The target was a BrnT family toxin from bacteria.

Target sequence: MAASFDWNPDKNRQLAEERGVTFERVVSSIERGGIVDVLEHPDQERCPGQMIYVVDIGQYLHLVPFVTTPDGTRFLKTIIPSRKAMRDYRRRP

Starting nanobody, numbered sequentially along the chain: QVQLQESGGGLVQAGGSLRLSCKASGIISDFLDMTWYRQAPGKERELVALITSRGSTITVDSVKGRFTISRDNVQNTVYLEMNNLKPEDTAVYYCNALARLGAYNYWGQGTQVTVSS

A model of the two together, with the target as the first chain:
């Protein structure tokens, strides 16, 4: 039985060191229903099949680009905090 | 507990059309994405198309313009409309879904599509 998510462990360590965020935190948020939206990558000609999860981590929105692998695993590429996503999805009341 | 069931496969002449369905049994009212894959004999399974809960879609280049993925939330069904079929499209087609809560990954059993020249 394949895991639902995977990632490059070296990238995960880099993200932890540089941004204080990990793919484990992303998965934990997703498991609790923390995905706000799923977007397609804007350049499908150069990044065919790449999608982006918009994920709430610590009440801040992050973009998590991913691809699917042949076994159905969603391979997470990176974690990018997004001020634009905050404007687009977290507008003031 | 949740099962996906594909249907609509069969034998068709090149240039023909088929519509595949993937119906979820059980309570699947909230999924992150649903995906069609295919696997030809001797080849690795490959992505064909993906649709999100909000209706955004991705279709791979090899079938772009010929295949369309869509969904019907009332019937809990995802469709793959396949037009202008080619022998290269011959494969077992699989439906996959990722549930929002718990992030469980579900597979159907597959449906055969055979395109004769």

All structures and all gains or losses in binding were computed, and none was checked by experiment.

The first variant carried p.Leu98Ser in the binder's CDR3 and gave a large predicted loss against the starting design, which served as the reference. Leu98 had rested against target Phe5 and Arg74. With serine, the binder could not be placed reliably, so there were no new contacts to read. A small hydroxyl side chain probably could not cover the aromatic ring and arginine stem as leucine had.

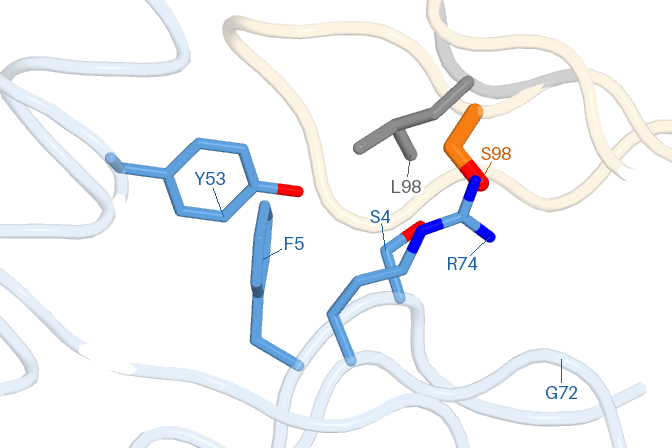
The p.Leu98Ser variant laid onto the reference pose near target Phe5 and Arg74, with the old side chain gray, the new one orange and target residues blue. These views use one predicted model apiece and draw its polar contacts as dashes; the description keeps to bonds found in a majority of the models.

At the same position, p.Leu98Arg was expected to hurt binding. The leucine's contacts with target Phe5 and Arg74 again gave way to an uncertain pose. Arginine has more hydrocarbon than serine, which may explain the milder loss, but it would bring a positive charge close to target Arg74. Both results suggested a need for nonpolar bulk, and Leu98 stayed.

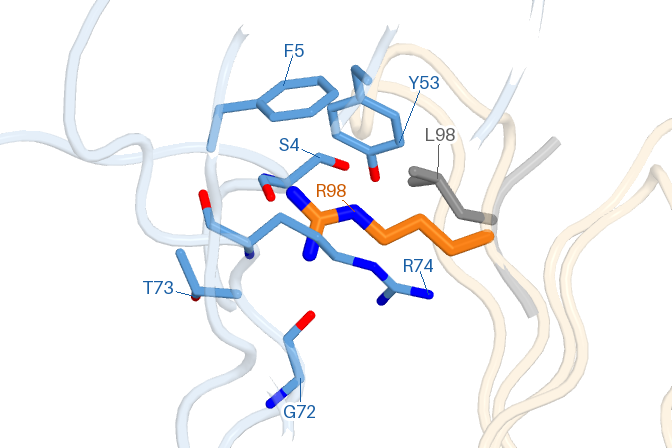
The p.Leu98Arg variant laid onto the reference pose, with target Phe5, Tyr53 and Arg74.

The CDR3 edit p.Gly102Tyr left predicted binding about the same. Gly102 had formed a hydrogen bond from its backbone to that of target Glu31, and tyrosine kept it. Such a bond needs no particular side chain, and the added ring found no steady partner of its own. The edit was not carried forward.

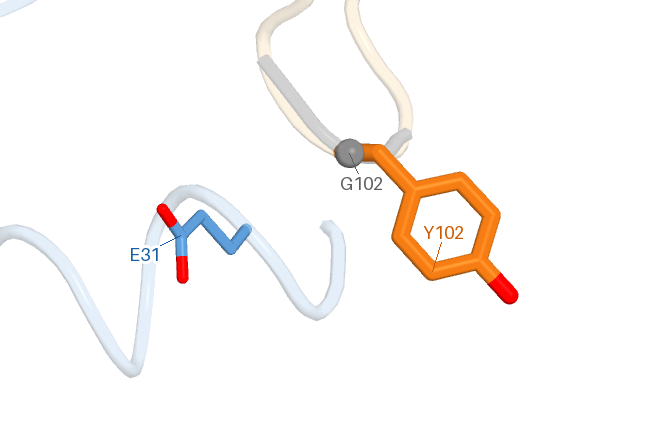
The p.Gly102Tyr edit, shown with target Glu31.

In CDR2, p.Ser56Thr produced a predicted loss. Ser56 had only grazed target Val38, and the threonine variant yielded no dependable pose. An extra methyl group near the backbone might have crowded the loop, but so light a contact did not explain the result. The starting design remained the reference.

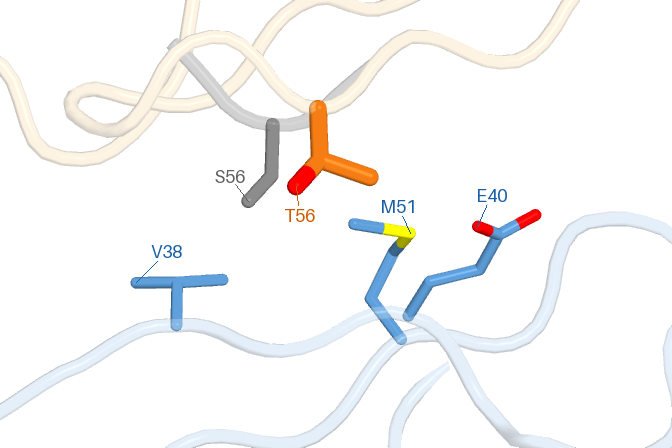
The p.Ser56Thr edit, shown with target Val38, Glu40 and Met51.

The pair p.Ile58Gln/p.Gly102Asn, in CDR2 and CDR3, brought a predicted gain and became the reference. Ile58 had lain against target Glu40, Gly49 and Met51, whereas Gln58 lay along Val38, Leu39, Glu40 and Met51. Asn102 gave up the backbone bond to target Glu31 and made no lasting contact.

The pose also shifted. Binder Leu32 moved from target Ile35 to Ile30, and binder Leu47 reached target Met51. Binder Tyr37 exchanged its contacts with target Thr69 and Pro70 for packing against Thr68. The gain may have come from this reseating, and neither edit could be credited alone.

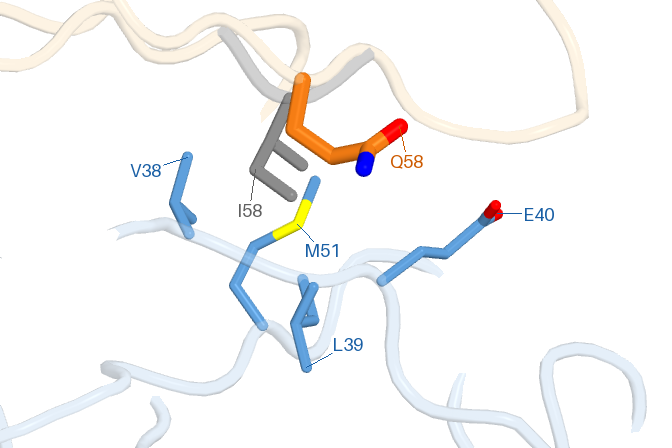
The p.Ile58Gln edit with target Val38, Leu39, Glu40 and Met51, the old binder laid onto the new pose.

With p.Asp33Ser in CDR1, the prediction was a loss. Asp33 had made a hydrogen bond to target Tyr53 and a salt bridge to target Arg74, while the serine variant had no trustworthy placement. Serine is shorter and uncharged, so removal of the salt bridge was a likely cause. Asp33 was retained.

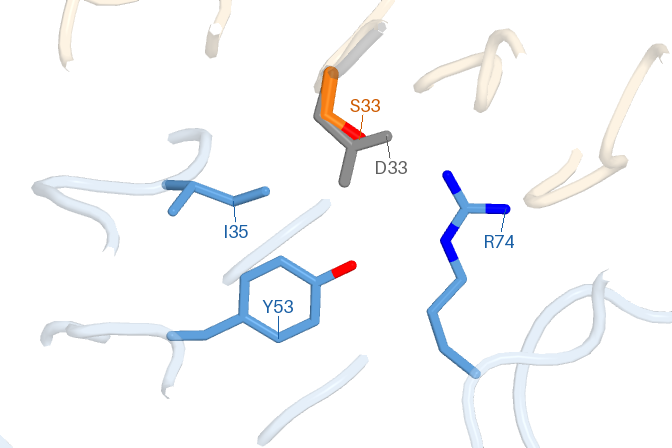
The p.Asp33Ser variant laid onto the reference pose, with target Ile35, Tyr53 and Arg74.

The variant p.Leu50Met/p.Tyr106Phe was predicted to be roughly neutral. In CDR2, Leu50 had touched target Val38, and the longer, more flexible methionine reached Phe66 as well. Position 106 in CDR3 had no stable contact with either ring. Methionine seemed an acceptable hydrophobic substitute, but the wider contact came with no net advantage, and the reference stood.

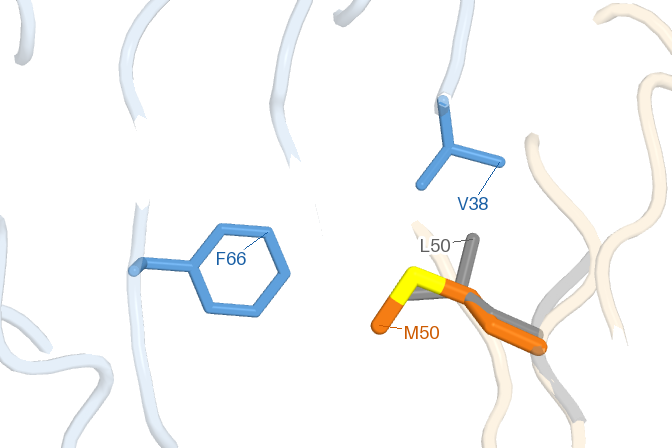
The p.Leu50Met edit, shown with target Val38 and Phe66.

Back in CDR3, p.Asn102Pro was expected to help, and it was carried forward. Neither asparagine nor proline held a steady contact with the target, so the direct contacts offered no explanation. New packing appeared elsewhere: binder Glu44 against target Pro70, binder Leu47 against target Thr68, and binder Leu50 against target Phe66. Proline restricts the backbone and may have favored a loop shape that let the rest of the binder settle more closely.

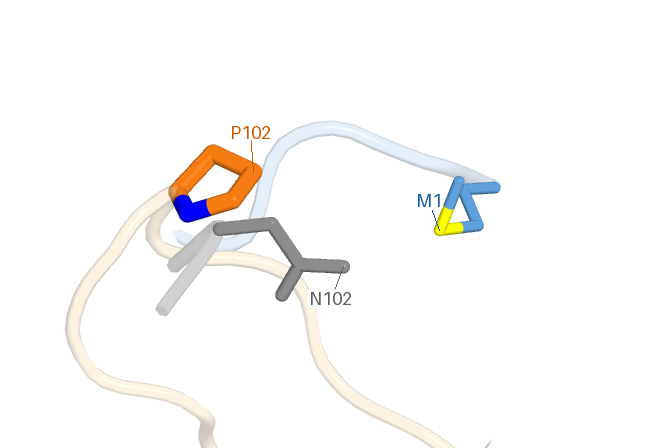
The p.Asn102Pro edit, shown with target Met1.

The neighboring CDR3 edits p.Asn105Leu/p.Tyr106Phe led to a predicted loss and were dropped. Asn105 had bonded to target Ser4 through both backbone and side chain, and had touched target Gly72. Leu105 sat against target Ser4, Gly72 and Arg74 without those hydrogen bonds, while position 106 still made no steady contact. Binder Leu47 and Leu50 parted from target Thr68 and Phe66, respectively, and binder Arg54 lost a bond to the backbone of target Gly33. Since Phe106 had already appeared in a neutral variant, removal of the amide at 105 was the likelier cause, though it was not isolated.

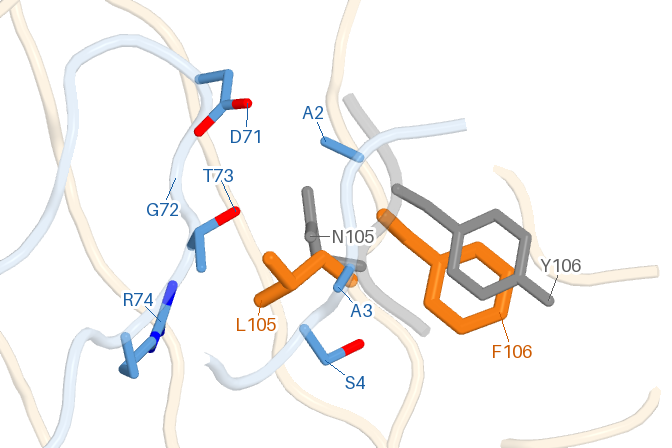
The p.Asn105Leu/p.Tyr106Phe edits, shown with target Ser4, Gly72 and Arg74.

The single CDR2 edit p.Gln58Phe gave a predicted gain and set a new reference. Gln58 had contacted target Val38, Leu39, Glu40 and Met51. Phe58 kept Glu40 and Met51 and took up target Gln44 and Gly49. A broad, rigid ring plausibly suited a surface formed by methionine, glycine backbone and the stems of polar side chains.

Elsewhere, binder Leu32 added contacts with target Gly34 and Ile35, and binder Arg45 bonded to the backbone of target Pro70. Some contacts lapsed, including those of binder Leu47 with target Thr68 and binder Asn105 with target Gly72.

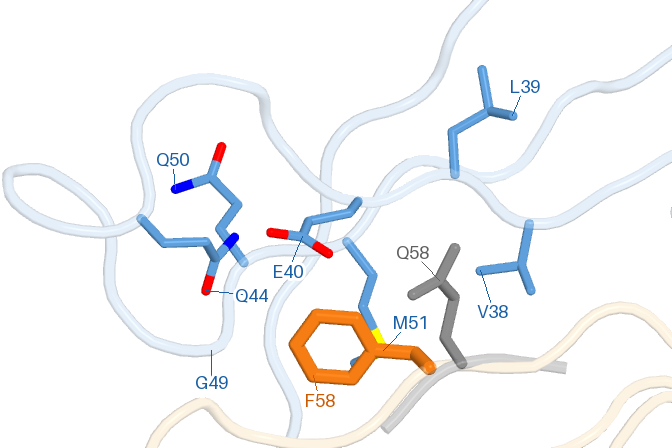
The p.Gln58Phe edit, shown with target Glu40, Gln44, Gly49 and Met51.

Combining p.Phe58Gln/p.Pro102Asn/p.Tyr104Arg caused a large predicted loss, leaving the reference unchanged. Gln58 touched target Leu39, Glu40 and Met51 but missed Gln44 and Gly49. Asn102 lost proline's faint contact with target Glu31. In the same loop, Tyr104 had leaned on target Met1, whereas Arg104 only brushed Met1 and Ser4. Bonds from binder Arg45 and Arg100 to the target backbone also disappeared. Two of the edits undid earlier gains, which could account for the outcome without any harm from Arg104.

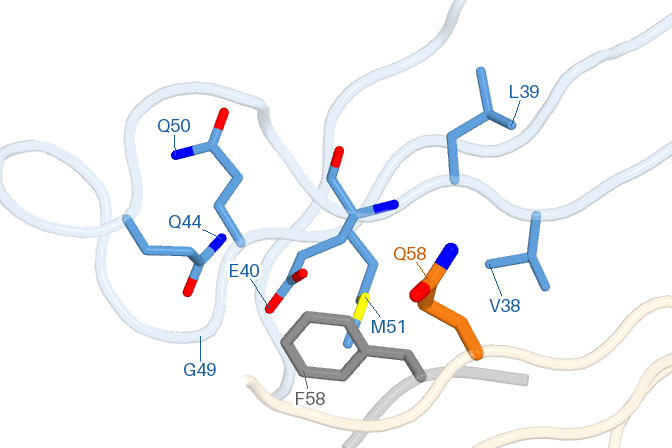
The p.Phe58Gln edit, shown with target Leu39, Glu40, Gln44, Gly49 and Met51.

The set p.Phe58Gln/p.Leu101Val/p.Pro102Gly was expected to hurt substantially and was not kept. Gln58 again traded the ring's contacts with target Gln44 and Gly49 for Leu39. In CDR3, the shorter Val101 no longer held target Glu31 as leucine had, while Gly102 skimmed that residue much like proline. Binder Ala103, Asn105 and Trp107 lost hydrogen bonds to target Glu31, Ser4 and Asp71, respectively. A looser CDR3 may have compounded the loss of the ring, but the contributions could not be separated.

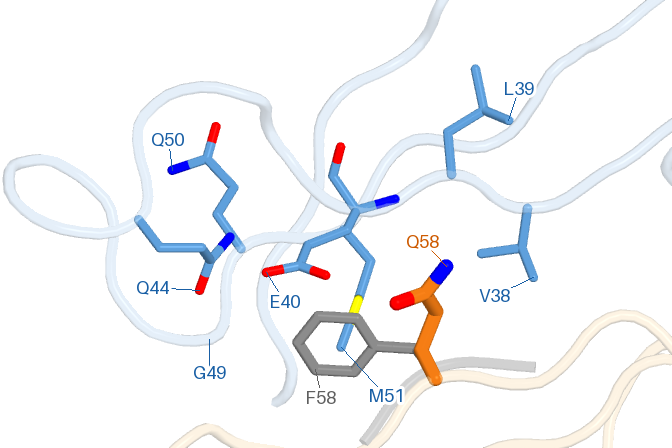
The p.Phe58Gln edit in this combination, with target Leu39, Glu40, Gln44 and Met51.

On its own, p.Asn105Glu produced a large predicted loss. In the reference, Asn105 had hydrogen-bonded to target Ser4 and to the backbone of target Ala2 and Ala3. Glu105 instead made a backbone bond with target Met1, touched Ala3 and formed a salt bridge with Arg74. The binder shifted, and its Leu32 left target Ile30 and Gly34 for Val38. Unlike asparagine, a charged glutamate side chain cannot donate a hydrogen bond, and the new salt bridge apparently did not repay the disruption along the target's N-terminal segment. Asn105 stayed.

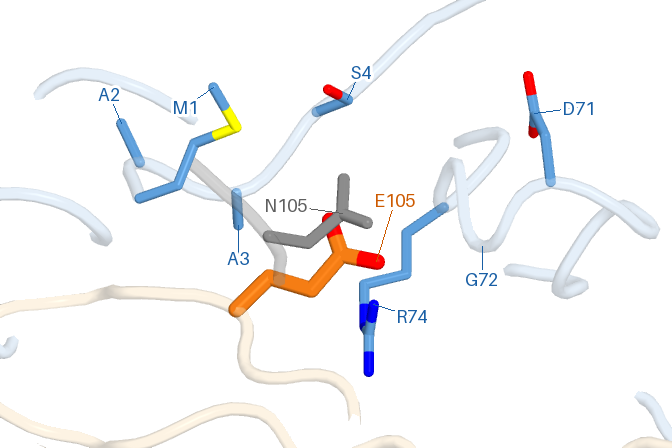
The p.Asn105Glu edit, shown with target Met1, Ala2, Ala3, Ser4 and Arg74.

For p.Asp33Glu/p.Asn105Glu, the predicted loss was also large, and the reference held. Asp33 had engaged target Tyr53 and Arg74, and Asn105 the stretch from target Ala2 to Ser4. No reliable pose emerged to show what the glutamates did. The edit at 105 had been very costly alone, so this variant said little about position 33.

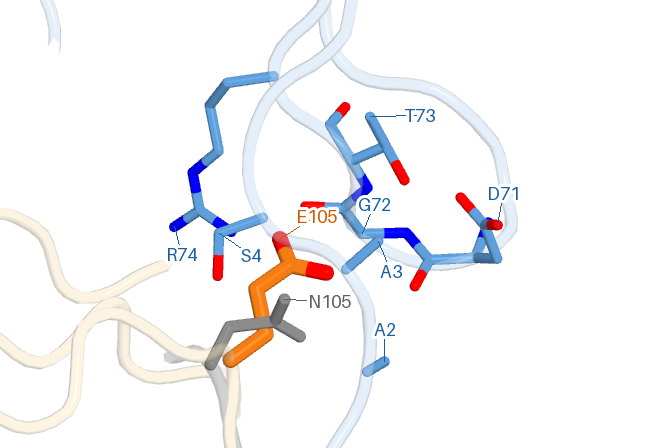
The p.Asn105Glu edit with target Ala2, Ala3, Ser4 and Arg74, the variant laid onto the reference pose.

Taken alone, p.Asp33Glu was expected to hurt. Glu33 preserved the hydrogen bond to target Tyr53 and the salt bridge to Arg74, and also pressed against Tyr53. However, binder Leu32 lost target Gly34 and Ile35, and binder Tyr37 lost its packing on target Thr68, while binder Arg54, Ser56 and Asn105 picked up contacts. Fitting an extra methylene between the same partners probably disturbed the surrounding fit. With the serine result, this suggested that both charge and length mattered, and Asp33 was kept.

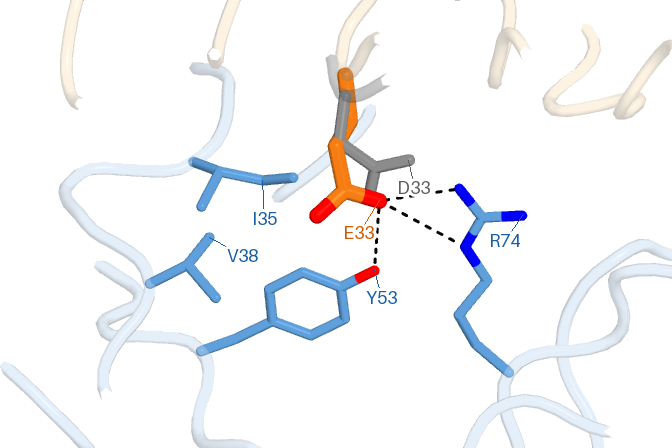
The p.Asp33Glu edit, shown with target Ile35, Tyr53 and Arg74.

Two alanine edits, p.Leu50Ala/p.Asn96Ala, resulted in a large predicted loss and were discarded. Leu50 in CDR2 had covered target Val38, Met51 and Phe66, and Asn96 in CDR3 had hydrogen-bonded to target Arg74. Neither alanine kept a steady contact. Binder Asp33 also lost its bond to target Tyr53, although binder Asn105 gained bonds to target Gly72 and Arg74. Uncovering the hydrophobic patch and removing a polar partner were both plausible costs, in unknown proportion.

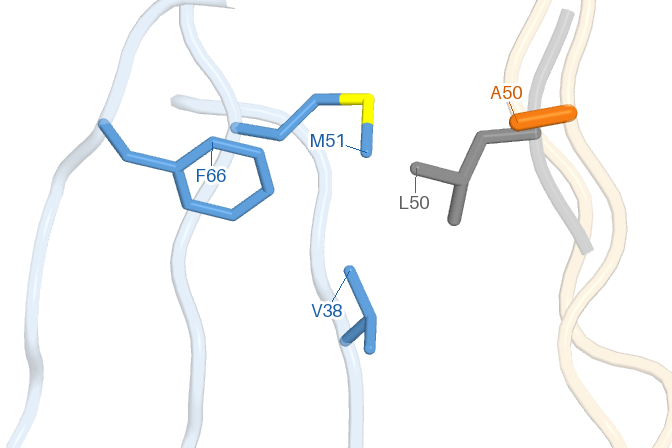
The p.Leu50Ala edit, shown with target Val38, Met51 and Phe66.

The CDR3 pair p.Tyr104Arg/p.Asn105Glu was expected to hurt greatly. Tyr104 and Asn105 had together held the target from Met1 to Ser4, and the variant's position on the target was uncertain. The result matched the other variants carrying Glu105, so it gave no separate verdict on Arg104. Neither edit was adopted.

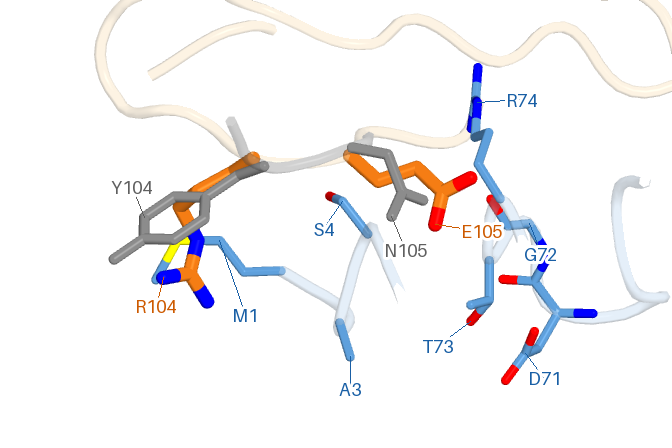
The p.Tyr104Arg/p.Asn105Glu variant laid onto the reference pose, with target Met1, Ala3, Ser4 and Arg74.

The edits p.Thr35Ile/p.Ala103Gly/p.Tyr104Arg together gave a predicted gain, and this variant became the reference. In CDR1, binder Thr35 had hydrogen-bonded to target Arg74, and isoleucine packed against that residue instead. Gly103 kept alanine's backbone bond to target Ser4 but gave up its contacts with Phe5 and Glu31. Arg104 rested on target Met1, as tyrosine had.

Binder Tyr37 gained a bond to the backbone of target Thr69 and a contact with Gly72. Meanwhile, binder Leu32, Leu98 and Arg100 stopped packing against target Ile35, Arg74 and Glu31, respectively. The new isoleucine may have taken over from Leu98 in covering target Arg74, but no edit was isolated. Arg104 was at least tolerated in this setting.

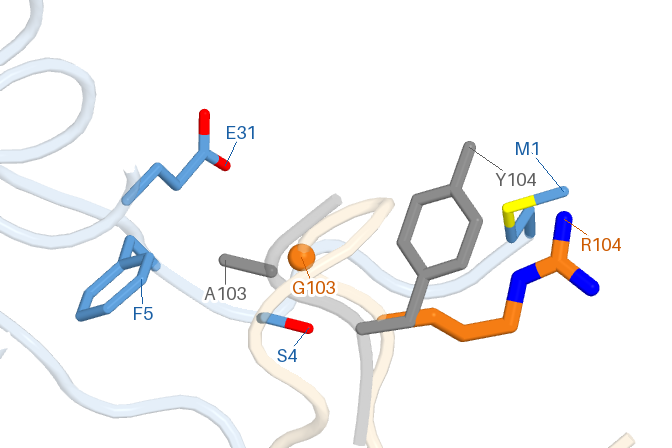
The p.Ala103Gly/p.Tyr104Arg edits, shown with target Met1, Ser4, Phe5 and Glu31.

Against that reference, p.Asp33Glu/p.Phe58Gln showed a large predicted loss and was rejected. Glu33 kept aspartate's bonds to target Tyr53 and Arg74 and added packing on Tyr53 and Phe66. Gln58 hydrogen-bonded to target Glu40 and Gln44, in place of the ring's packing on those residues, Gly49 and Met51. The pose moved, separating binder Leu32 from target Ile30 and binder Ile35 from target Arg74. Each new residue had been the poorer choice in a single-edit comparison, and the added hydrogen bonds seemingly could not compensate.

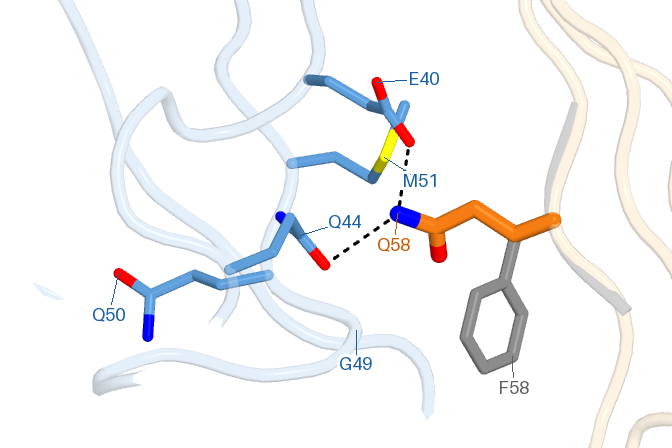
The p.Phe58Gln edit with target Glu40, Gln44, Gly49 and Met51, the old binder laid onto the new pose.

The best design overall carried p.Thr35Ile/p.Ile58Phe/p.Gly102Pro/p.Ala103Gly/p.Tyr104Arg. It showed a large predicted gain over the start, and its interface was modelled with confidence.

Final sequence: QVQLQESGGGLVQAGGSLRLSCKASGIISDFLDMIWYRQAPGKERELVALITSRGSTFTVDSVKGRFTISRDNVQNTVYLEMNNLKPEDTAVYYCNALARLPGRNYWGQGTQVTVSS

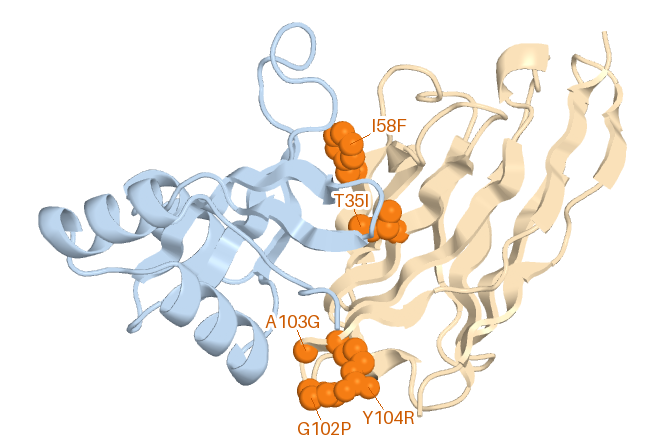
The whole final complex, with the target pale blue, the binder pale orange and the side chains that differ from the start as orange spheres.

The predictions favored a binder that surrounded target Arg74 with a short acid at 33, which also bonded to target Tyr53, supported by Asn96 and Ile35 on the binder. They favored nonpolar bulk at two patches: binder Leu98 against target Phe5, and leucine or possibly methionine at binder position 50 over target Val38 and Phe66. At binder position 58, phenylalanine was preferred to glutamine for covering target Glu40, Gln44, Gly49 and Met51. In CDR3, the preferred residues were asparagine at 105, for hydrogen bonds with target Ser4, and proline at 102, probably for loop shape. Binder Ile35, Gly103 and Arg104 were supported only as a group. Framework residues Tyr37, Glu44, Arg45 and Trp107 lined the target from Thr69 to Gly72 but were never varied.

The predictions disfavored serine or arginine at binder position 98, serine or glutamate at 33, threonine at 56, alanines at 50 and 96 together, and glutamate or probably leucine at 105. A new salt bridge or hydrogen bond was not enough for a predicted gain when it displaced the contacts these positions already made.